# Substitutions in an antibody Fv designed against ribosomal protein bL21

Target, large ribosomal subunit protein bL21 of Wolbachia pipientis subsp. Culex pipiens: MFAVIETGGKQYLVKKGSIIKVERLQAEEKEEVEINKVICVSNNGLSCSSNAVVKAEVLEQCRDKKIIIFKKKRRKNYRRKNGHRQYITVLRINEISLQK

Starting Fv: VH: QVQLVQSGAEVKKPGASVKVSCKAFGYNLTYSSVHWVRQAPGQGLEWVGWINSFYGDTNYAQKFQGRVTMTRDTSISTAYMELSRLRSDDTAVYYCARELPLAYNFDIWGQGTMVTVSS VL: DIQMTQSPSSVSASVGDRVTIACRASESISNGLNWYQQRPGKAPQLLIYAASFLQSGVPSRFSGSGSGTDFTLTINSLQPEDFATYYCQQMEHYPPTFGGGTKLEIK

This is the structural model for those sequences.
Amino acid sequence: MFAVIETGGKQYLVKKGSIIKVERLQAEEKEEVEINKVICVSNNGLSCSSNAVVKAEVLEQCRDKKIIIFKKKRRKNYRRKNGHRQYITVLRINEISLQK
Amino acid sequence: QVQLVQSGAEVKKPGASVKVSCKAFGYNLTYSSVHWVRQAPGQGLEWVGWINSFYGDTNYAQKFQGRVTMTRDTSISTAYMELSRLRSDDTAVYYCARELPLAYNFDIWGQGTMVTVSS
Amino acid sequence: DIQMTQSPSSVSASVGDRVTIACRASESISNGLNWYQQRPGKAPQLLIYAASFLQSGVPSRFSGSGSGTDFTLTINSLQPEDFATYYCQQMEHYPPTFGGGTKLEIK
Repeated sequence: MFAVIETGGKQYLVKKGSIIKVERLQAEEKEEVEINKVICVSNNGLSCSSNAVVKAEVLEQCRDKKIIIFKKKRRKNYRRKNGHRQYITVLRINEISLQK
Repeated sequence: QVQLVQSGAEVKKPGASVKVSCKAFGYNLTYSSVHWVRQAPGQGLEWVGWINSFYGDTNYAQKFQGRVTMTRDTSISTAYMELSRLRSDDTAVYYCARELPLAYNFDIWGQGTMVTVSS
Repeated sequence: DIQMTQSPSSVSASVGDRVTIACRASESISNGLNWYQQRPGKAPQLLIYAASFLQSGVPSRFSGSGSGTDFTLTINSLQPEDFATYYCQQMEHYPPTFGGGTKLEIK
């Protein structure tokens, strides 16, 4: 069983056991979060009308590393922002629950 | 017990400001967003805005832009809503409500704070 | 902003009845609909989220259904404590918006 979830304006194809990196969530490591914005579920074929929620565990709160090469090439353009490190949450999908 | 406890009722004159507090018990305020919803007497529910308790980011309904400020102090587990330049049609019960990450619902509500604006 | 239209605005029913309350969104909100119960003088309480999922501690006589634009809340075997006002609410798109409410009165 697969689901497509949405968070941070991005979509993720997941199943039980999937590990994904999402825009930082305000949750502690080892805490369970319930993801209620589920776009589609593959139950007997893809169905965007099926209702589901997804439970995930926070594995890690960290910063994604940005490549600094762009910053080096743009040194003389002071107003250009450096590549920002993105704060991310690493989730493991524990459960996909369908509406009964 | 998870709960949100709000400050007491306020009576204000037009043109004044009010600041309502919302203290979280039984959970860490940092791990939620706090929404503010008001209800005028005999009327329905109206969303005022929210604050991300961790980052401090805010989003206000257009109707309240420039008059509302939402803040939080995570050290005392408390969120605040301040509404300025009060009018008689701001008379309402003001609720704080919790949204857990990615929940897209309000699972815990404060008891409400009556704000009466009268001349 | 997404407009939420509830019907009826009020309903009278007897204990043991089945009551159905409708909520319509002005554009698709997928399954991003919640139902709240507000007893007189009290704060709202979450009943149903994501159109059809029961909040923890909510009696199984409550159920929700629908997707897209048309949603229903059903109360099977109405109890005296169900005398309240019910609000639907979308949170698919900002700003969050509420229906006008349905007042449930017991005959």

Binder residues carry H: (heavy) or L: (light), target residues have no prefix, and numbering is sequential along each chain. In the starting model, CDR-H1 and CDR-H2 faced the R24–E28 loop, while CDR-H3 reached T7, L25 and I35–K37. The light chain met E34, N36 and K37, along with N51–V53, L98 and Q99. All structures and binding effects described here were computed rather than measured.

(1) H:A103Y was predicted to be severely damaging relative to the starting design. The backbone of this CDR-H3 alanine had hydrogen-bonded to N36, and with tyrosine the Fv could not be placed reliably. A main chain lying so near the target probably left no room for a ring.

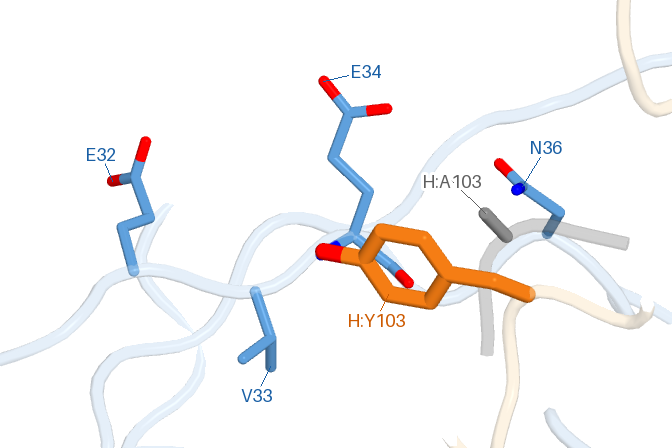
H:A103Y near E32, V33, E34 and N36, with the old side chain gray, the new one orange and target residues blue. In every panel, a dashed line is a polar contact in that particular model; the discussion ignores those that don't recur across predictions.

(2) H:L102T came out behind the starting design in the prediction. This CDR-H3 leucine had rested against T7, L25 and I35 and shared a main-chain hydrogen bond with N36. The variant's binding mode was uncertain, but the shorter, more polar threonine would plausibly fill this largely hydrophobic patch less well.

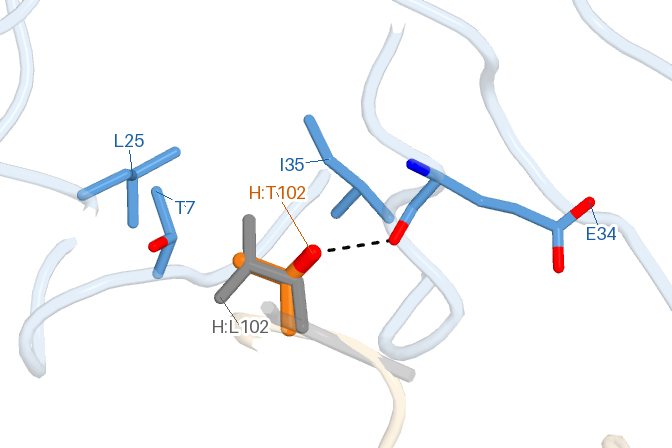
H:L102T with target residues T7, L25, E34 and I35.

(3) H:P101S/L:Y49H was predicted to be damaging. The CDR-H3 proline had lain against Q26, while the framework tyrosine had hydrogen-bonded to E34 and contacted N36. No dependable complex emerged. A looser loop or the shorter reach of histidine could have been responsible, but the substitutions were not tested separately.

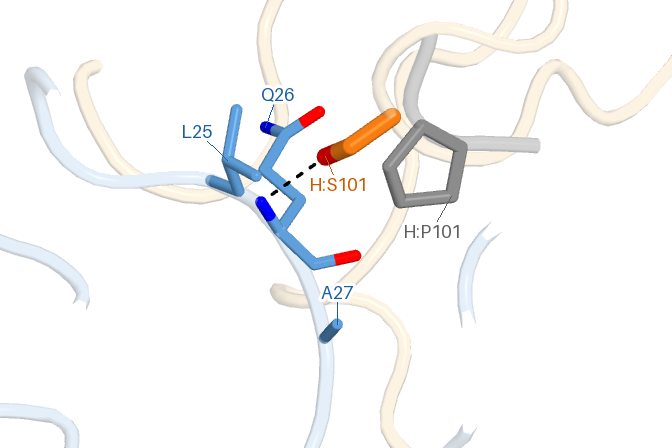
H:P101S beside L25, Q26 and A27.

(4) H:Y31H/H:A103H fell behind the starting design in the prediction. The CDR-H1 tyrosine had covered Q26, A27 and E28, and neither histidine could be positioned with confidence. Crowding at H:103 would agree with variant 1, although reduced packing at H:31 may also have mattered.

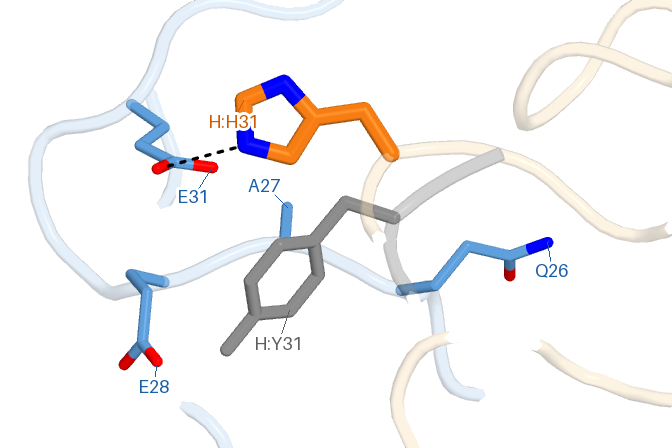
H:Y31H alongside Q26, A27, E28 and E31.

(5) H:F54R/L:G32L came out far ahead in the prediction and became the best design so far. In CDR-H2, phenylalanine had contacted R24, whereas arginine lay against Q26. In CDR-L1, leucine packed against K37, where glycine had made no lasting contact. L:N31 gained a hydrogen bond to the N36 backbone, and the L:E92 backbone lost its bond to K37. Arginine may have suited the polar loop, and leucine the aliphatic stem of the lysine, but neither could be credited alone.

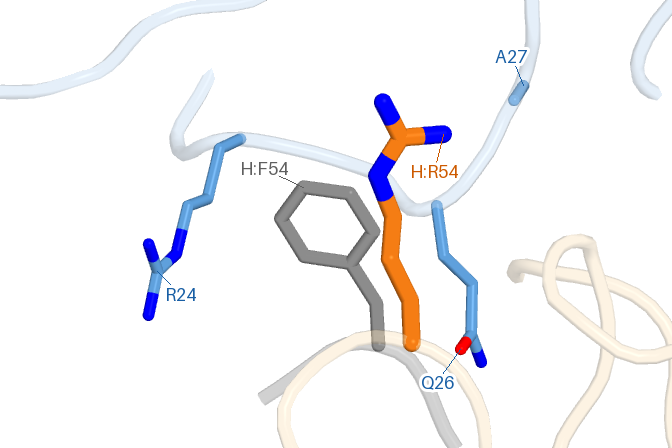
H:F54R with R24, Q26 and A27 of the target.

(6) H:N52Y/L:F53N was predicted to be strongly damaging relative to variant 5. The CDR-H2 asparagine had hydrogen-bonded to Q26, and the CDR-L2 phenylalanine had covered N51–V53, L98 and Q99. The model gave no trustworthy arrangement. Added bulk beside Q26 and lost aromatic packing were both possible causes.

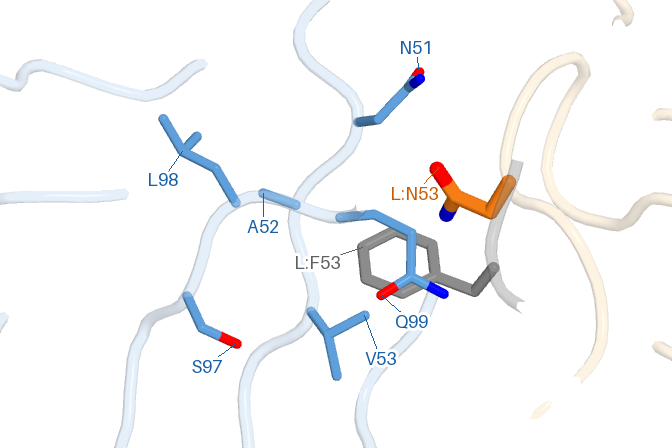
L:F53N near N51–V53 and S97–Q99.

(7) H:Y31I/L:L32R came out far behind in the prediction. It replaced the ring lying along Q26–E28 and the leucine against K37, leaving the Fv's placement uncertain. Branched isoleucine may have covered the loop poorly, and arginine would have brought a positive charge toward the lysine.

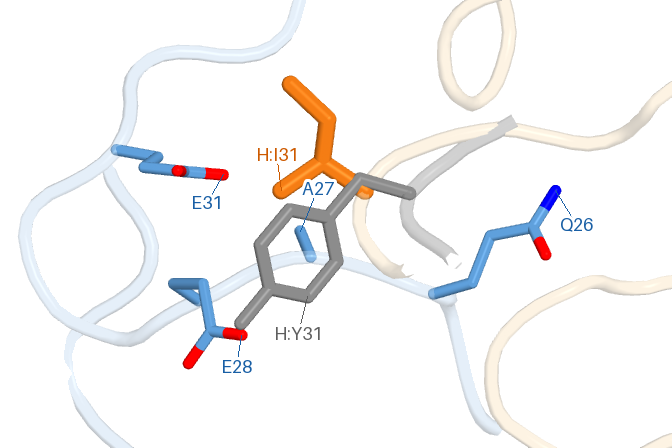
H:Y31I beside Q26, A27, E28 and E31.

(8) For H:Y104D/L:S52L, the predicted effect was severely damaging. The CDR-H3 tyrosine had packed against K37, while the CDR-L2 serine had hydrogen-bonded to N51 and touched Q99. The new contacts could not be assigned reliably. Any attraction between aspartate and K37 apparently failed to offset the loss of the ring, the serine hydroxyl or both.

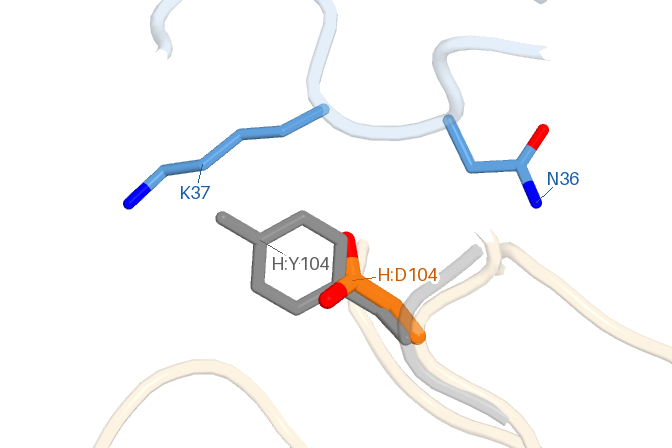
H:Y104D near N36 and K37, with the variant superimposed on the earlier design's pose.

(9) H:S33N was predicted to be tolerated, with little change from variant 5, and was not carried forward. Both serine and asparagine at this CDR-H1 position hydrogen-bonded to Q26, suggesting that either small polar side chain could partner the glutamine.

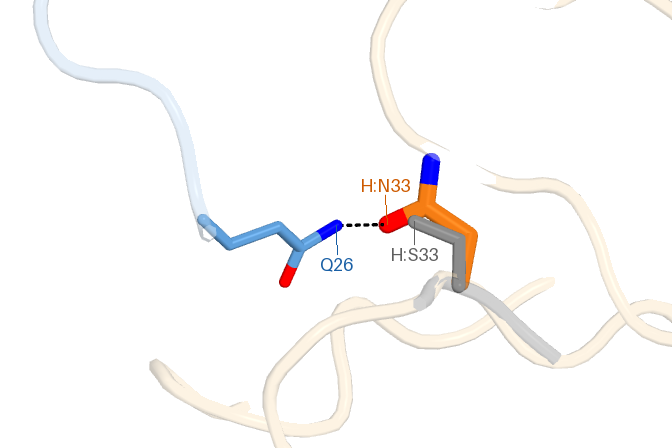
H:S33N and target residue Q26.

(10) L:S30Y/L:A50V was predicted to be advantageous, and both substitutions were retained. The CDR-L1 tyrosine reached I39, whereas serine had lacked a stable partner. The CDR-L2 valine kept alanine's backbone hydrogen bond to N51 and added packing against N36. L:N31 shifted its hydrogen bond from the backbone of N36 to that of S50 and settled against N51, while L:Y49 lost packing with E34 and L:F53 with L98. The larger side chains may have improved the overall fit, although their shares were not separated.

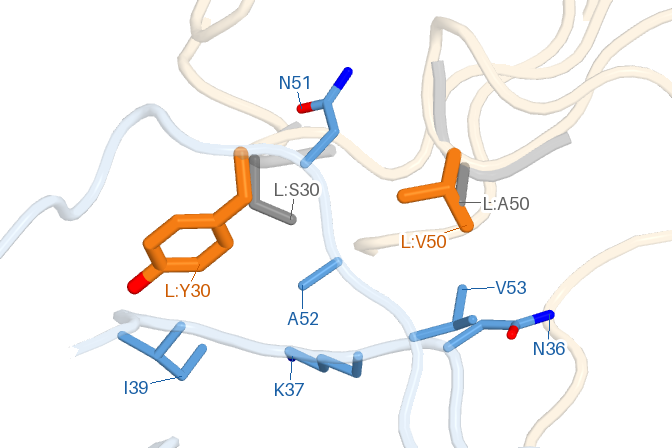
L:S30Y/L:A50V with N36, K37, I39 and N51–V53.

(11) H:L102F came out far behind variant 10 in the prediction. Phenylalanine preserved leucine's contacts with T7, L25, V33 and I35 and the main-chain bond to N36, and also reached L91. However, L:N31 lost its bond to the S50 backbone. The ring may have been accommodated at the expense of fit elsewhere. Together with variant 2, this suggested a preference for a hydrophobic residue of leucine's size.

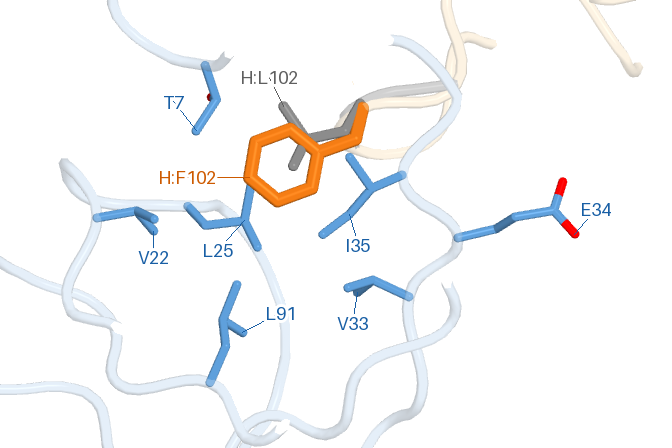
H:L102F among T7, V22, L25, V33–I35 and L91.

(12) L:E92D was tolerated in the prediction, roughly level with the best design so far, which kept its glutamate. The shorter aspartate preserved the salt bridge from CDR-L3 to K37, so charge appeared to matter more than length.

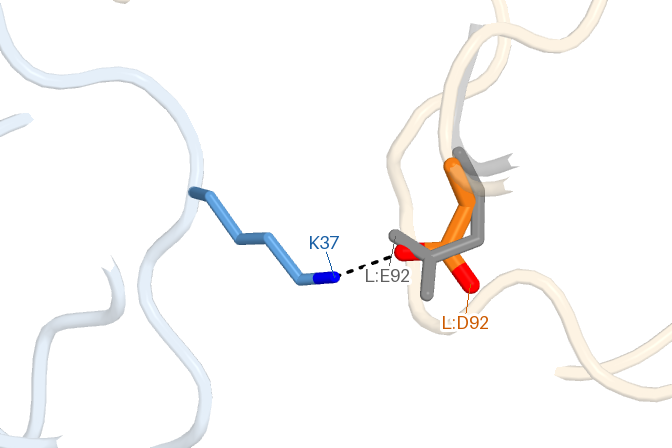
L:E92D and target residue K37.

(13) L:V50A/L:E92K was predicted to be highly damaging. Valine's packing against N36 and backbone bond to N51 gave way to marginal contact with N36, N51 and V53. The new lysine only grazed K37, and the salt bridge disappeared. Repulsion between like charges was a likely contributor, but could not be separated from the loss of valine.

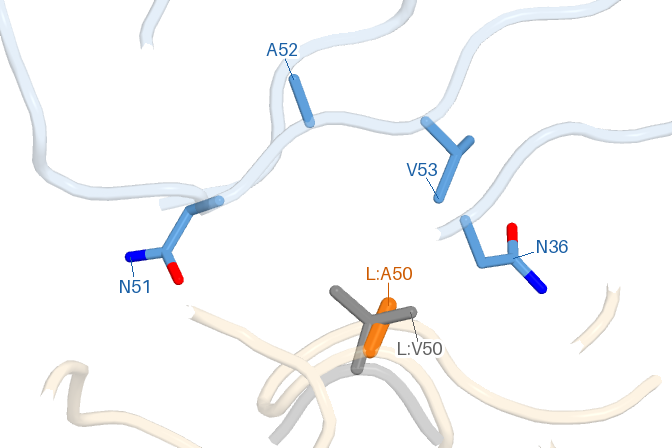
L:V50A near N36 and N51–V53.

(14) H:R54V/L:F53S fell far behind in the prediction. Valine still contacted Q26, but serine exchanged the ring's packing across N51–V53 and Q99 for a hydrogen bond to Q99. The bonds from L:N31 to S50 and from L:V50 to N51 were also lost. As in variant 6, a small polar residue seemed a poor replacement for L:F53, although both variants carried another substitution.

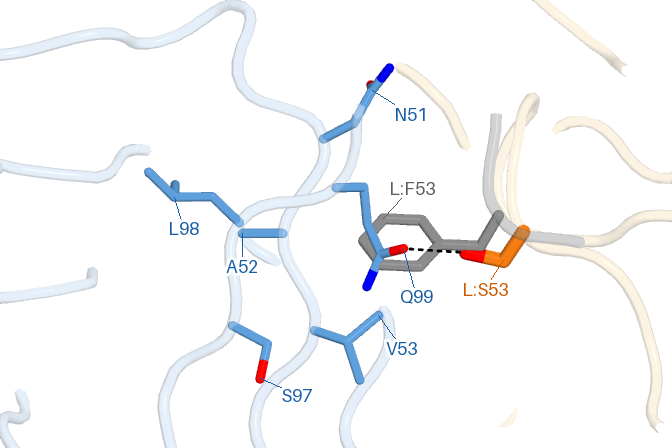
L:F53S with N51–V53 and S97–Q99.

(15) H:T30A came out ahead of variant 10 in the prediction and was carried forward. Threonine and alanine at this CDR-H1 position both made only glancing contact with Q26, so their own contacts did not explain the result. H:P101 gained packing against A27, perhaps reflecting an adjustment of the heavy-chain loops.

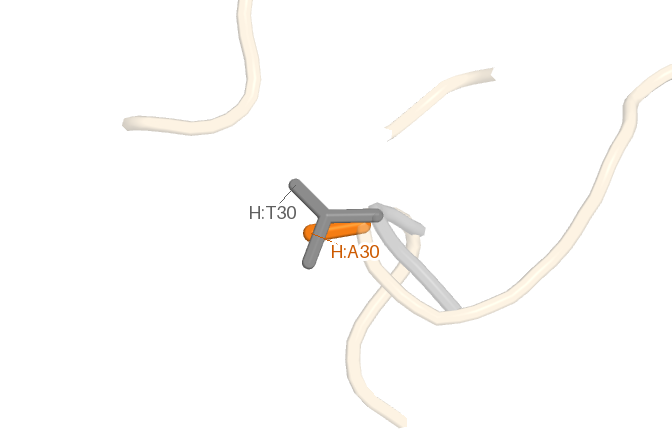
H:T30A, with no target residue near enough to be drawn.

(16) L:N31D was predicted to be strongly damaging relative to variant 15. Aspartate in CDR-L1 kept the packing and hydrogen bond with N51 but lost the bond to the S50 backbone, plausibly because a carboxylate cannot donate a hydrogen bond as an amide can. The L:V50 backbone also lost its bond to N51. New contacts of L:V50 with V53, L:G66 with N51 and L:S67 with S49 did not compensate.

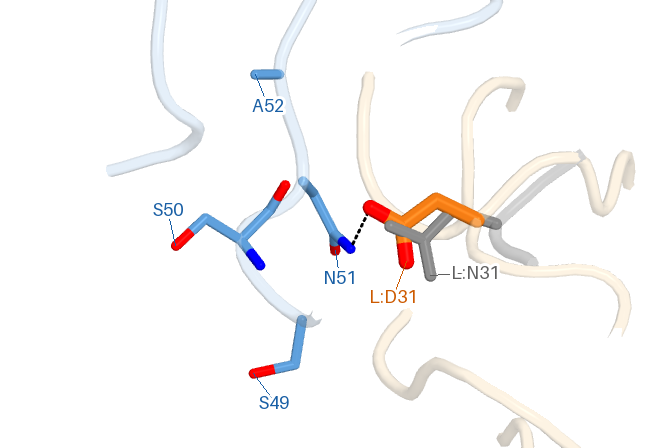
L:N31D beside S49, S50, N51 and A52.

(17) L:V50Y came out far behind variant 15 in the prediction. Valine had fitted against N36 with its backbone bonded to N51, whereas tyrosine yielded no well-defined complex. A space that had accepted alanine and valine was probably too tight for an aromatic ring.

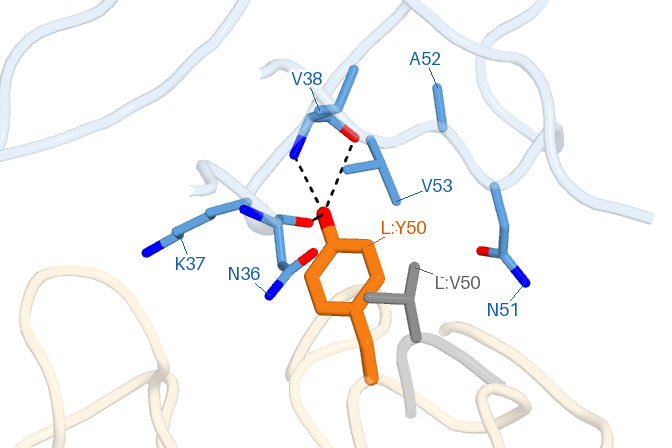
L:V50Y near N36–V38 and N51–V53.

The best design overall was variant 15, which carried H:T30A/H:F54R/L:S30Y/L:G32L/L:A50V. It came out far ahead of the starting Fv in the prediction, and its interface was modelled with confidence.

Final Fv: VH: QVQLVQSGAEVKKPGASVKVSCKAFGYNLAYSSVHWVRQAPGQGLEWVGWINSRYGDTNYAQKFQGRVTMTRDTSISTAYMELSRLRSDDTAVYYCARELPLAYNFDIWGQGTMVTVSS VL: DIQMTQSPSSVSASVGDRVTIACRASESIYNLLNWYQQRPGKAPQLLIYVASFLQSGVPSRFSGSGSGTDFTLTINSLQPEDFATYYCQQMEHYPPTFGGGTKLEIK

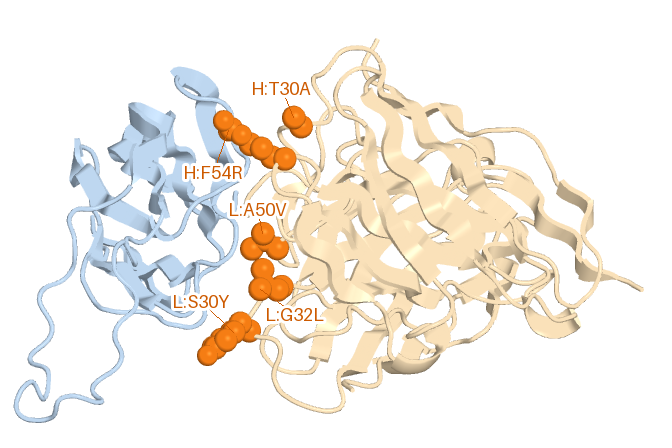
The final complex, with the target pale blue, the binder pale orange and side chains that differ from the start as orange spheres.

On the heavy chain, the predictions favored leucine at H:102 against T7, L25, V33 and I35, followed by a small residue at H:103, with both backbones bonded to N36. Around Q26–E28, they accepted serine or asparagine at H:33 and preferred alanine to threonine at H:30. H:Y31, H:N52, H:R54 and H:P101 also lined this loop, though each was varied only alongside another position.

At K37, the favored arrangement combined packing by H:Y104 and L:L32 with an acidic residue at L:92. The S50–V53 segment was best matched by an amide at L:31, a compact hydrophobic residue at L:50 and, on evidence from paired substitutions, serine at L:52 and an aromatic ring at L:53. L:Y49 supplied a hydrogen bond to E34. The case for L:Y30 was less clear, since its contact with I39 was not a steady feature of the final model.

The predictions disfavored rings at H:102, H:103 and L:50, threonine at H:102 and aspartate at L:31, and probably also positive charge facing K37. Additional contacts were not favored in themselves: the leading design combined closely sized side chains with intact hydrogen bonds at N36, S50 and N51.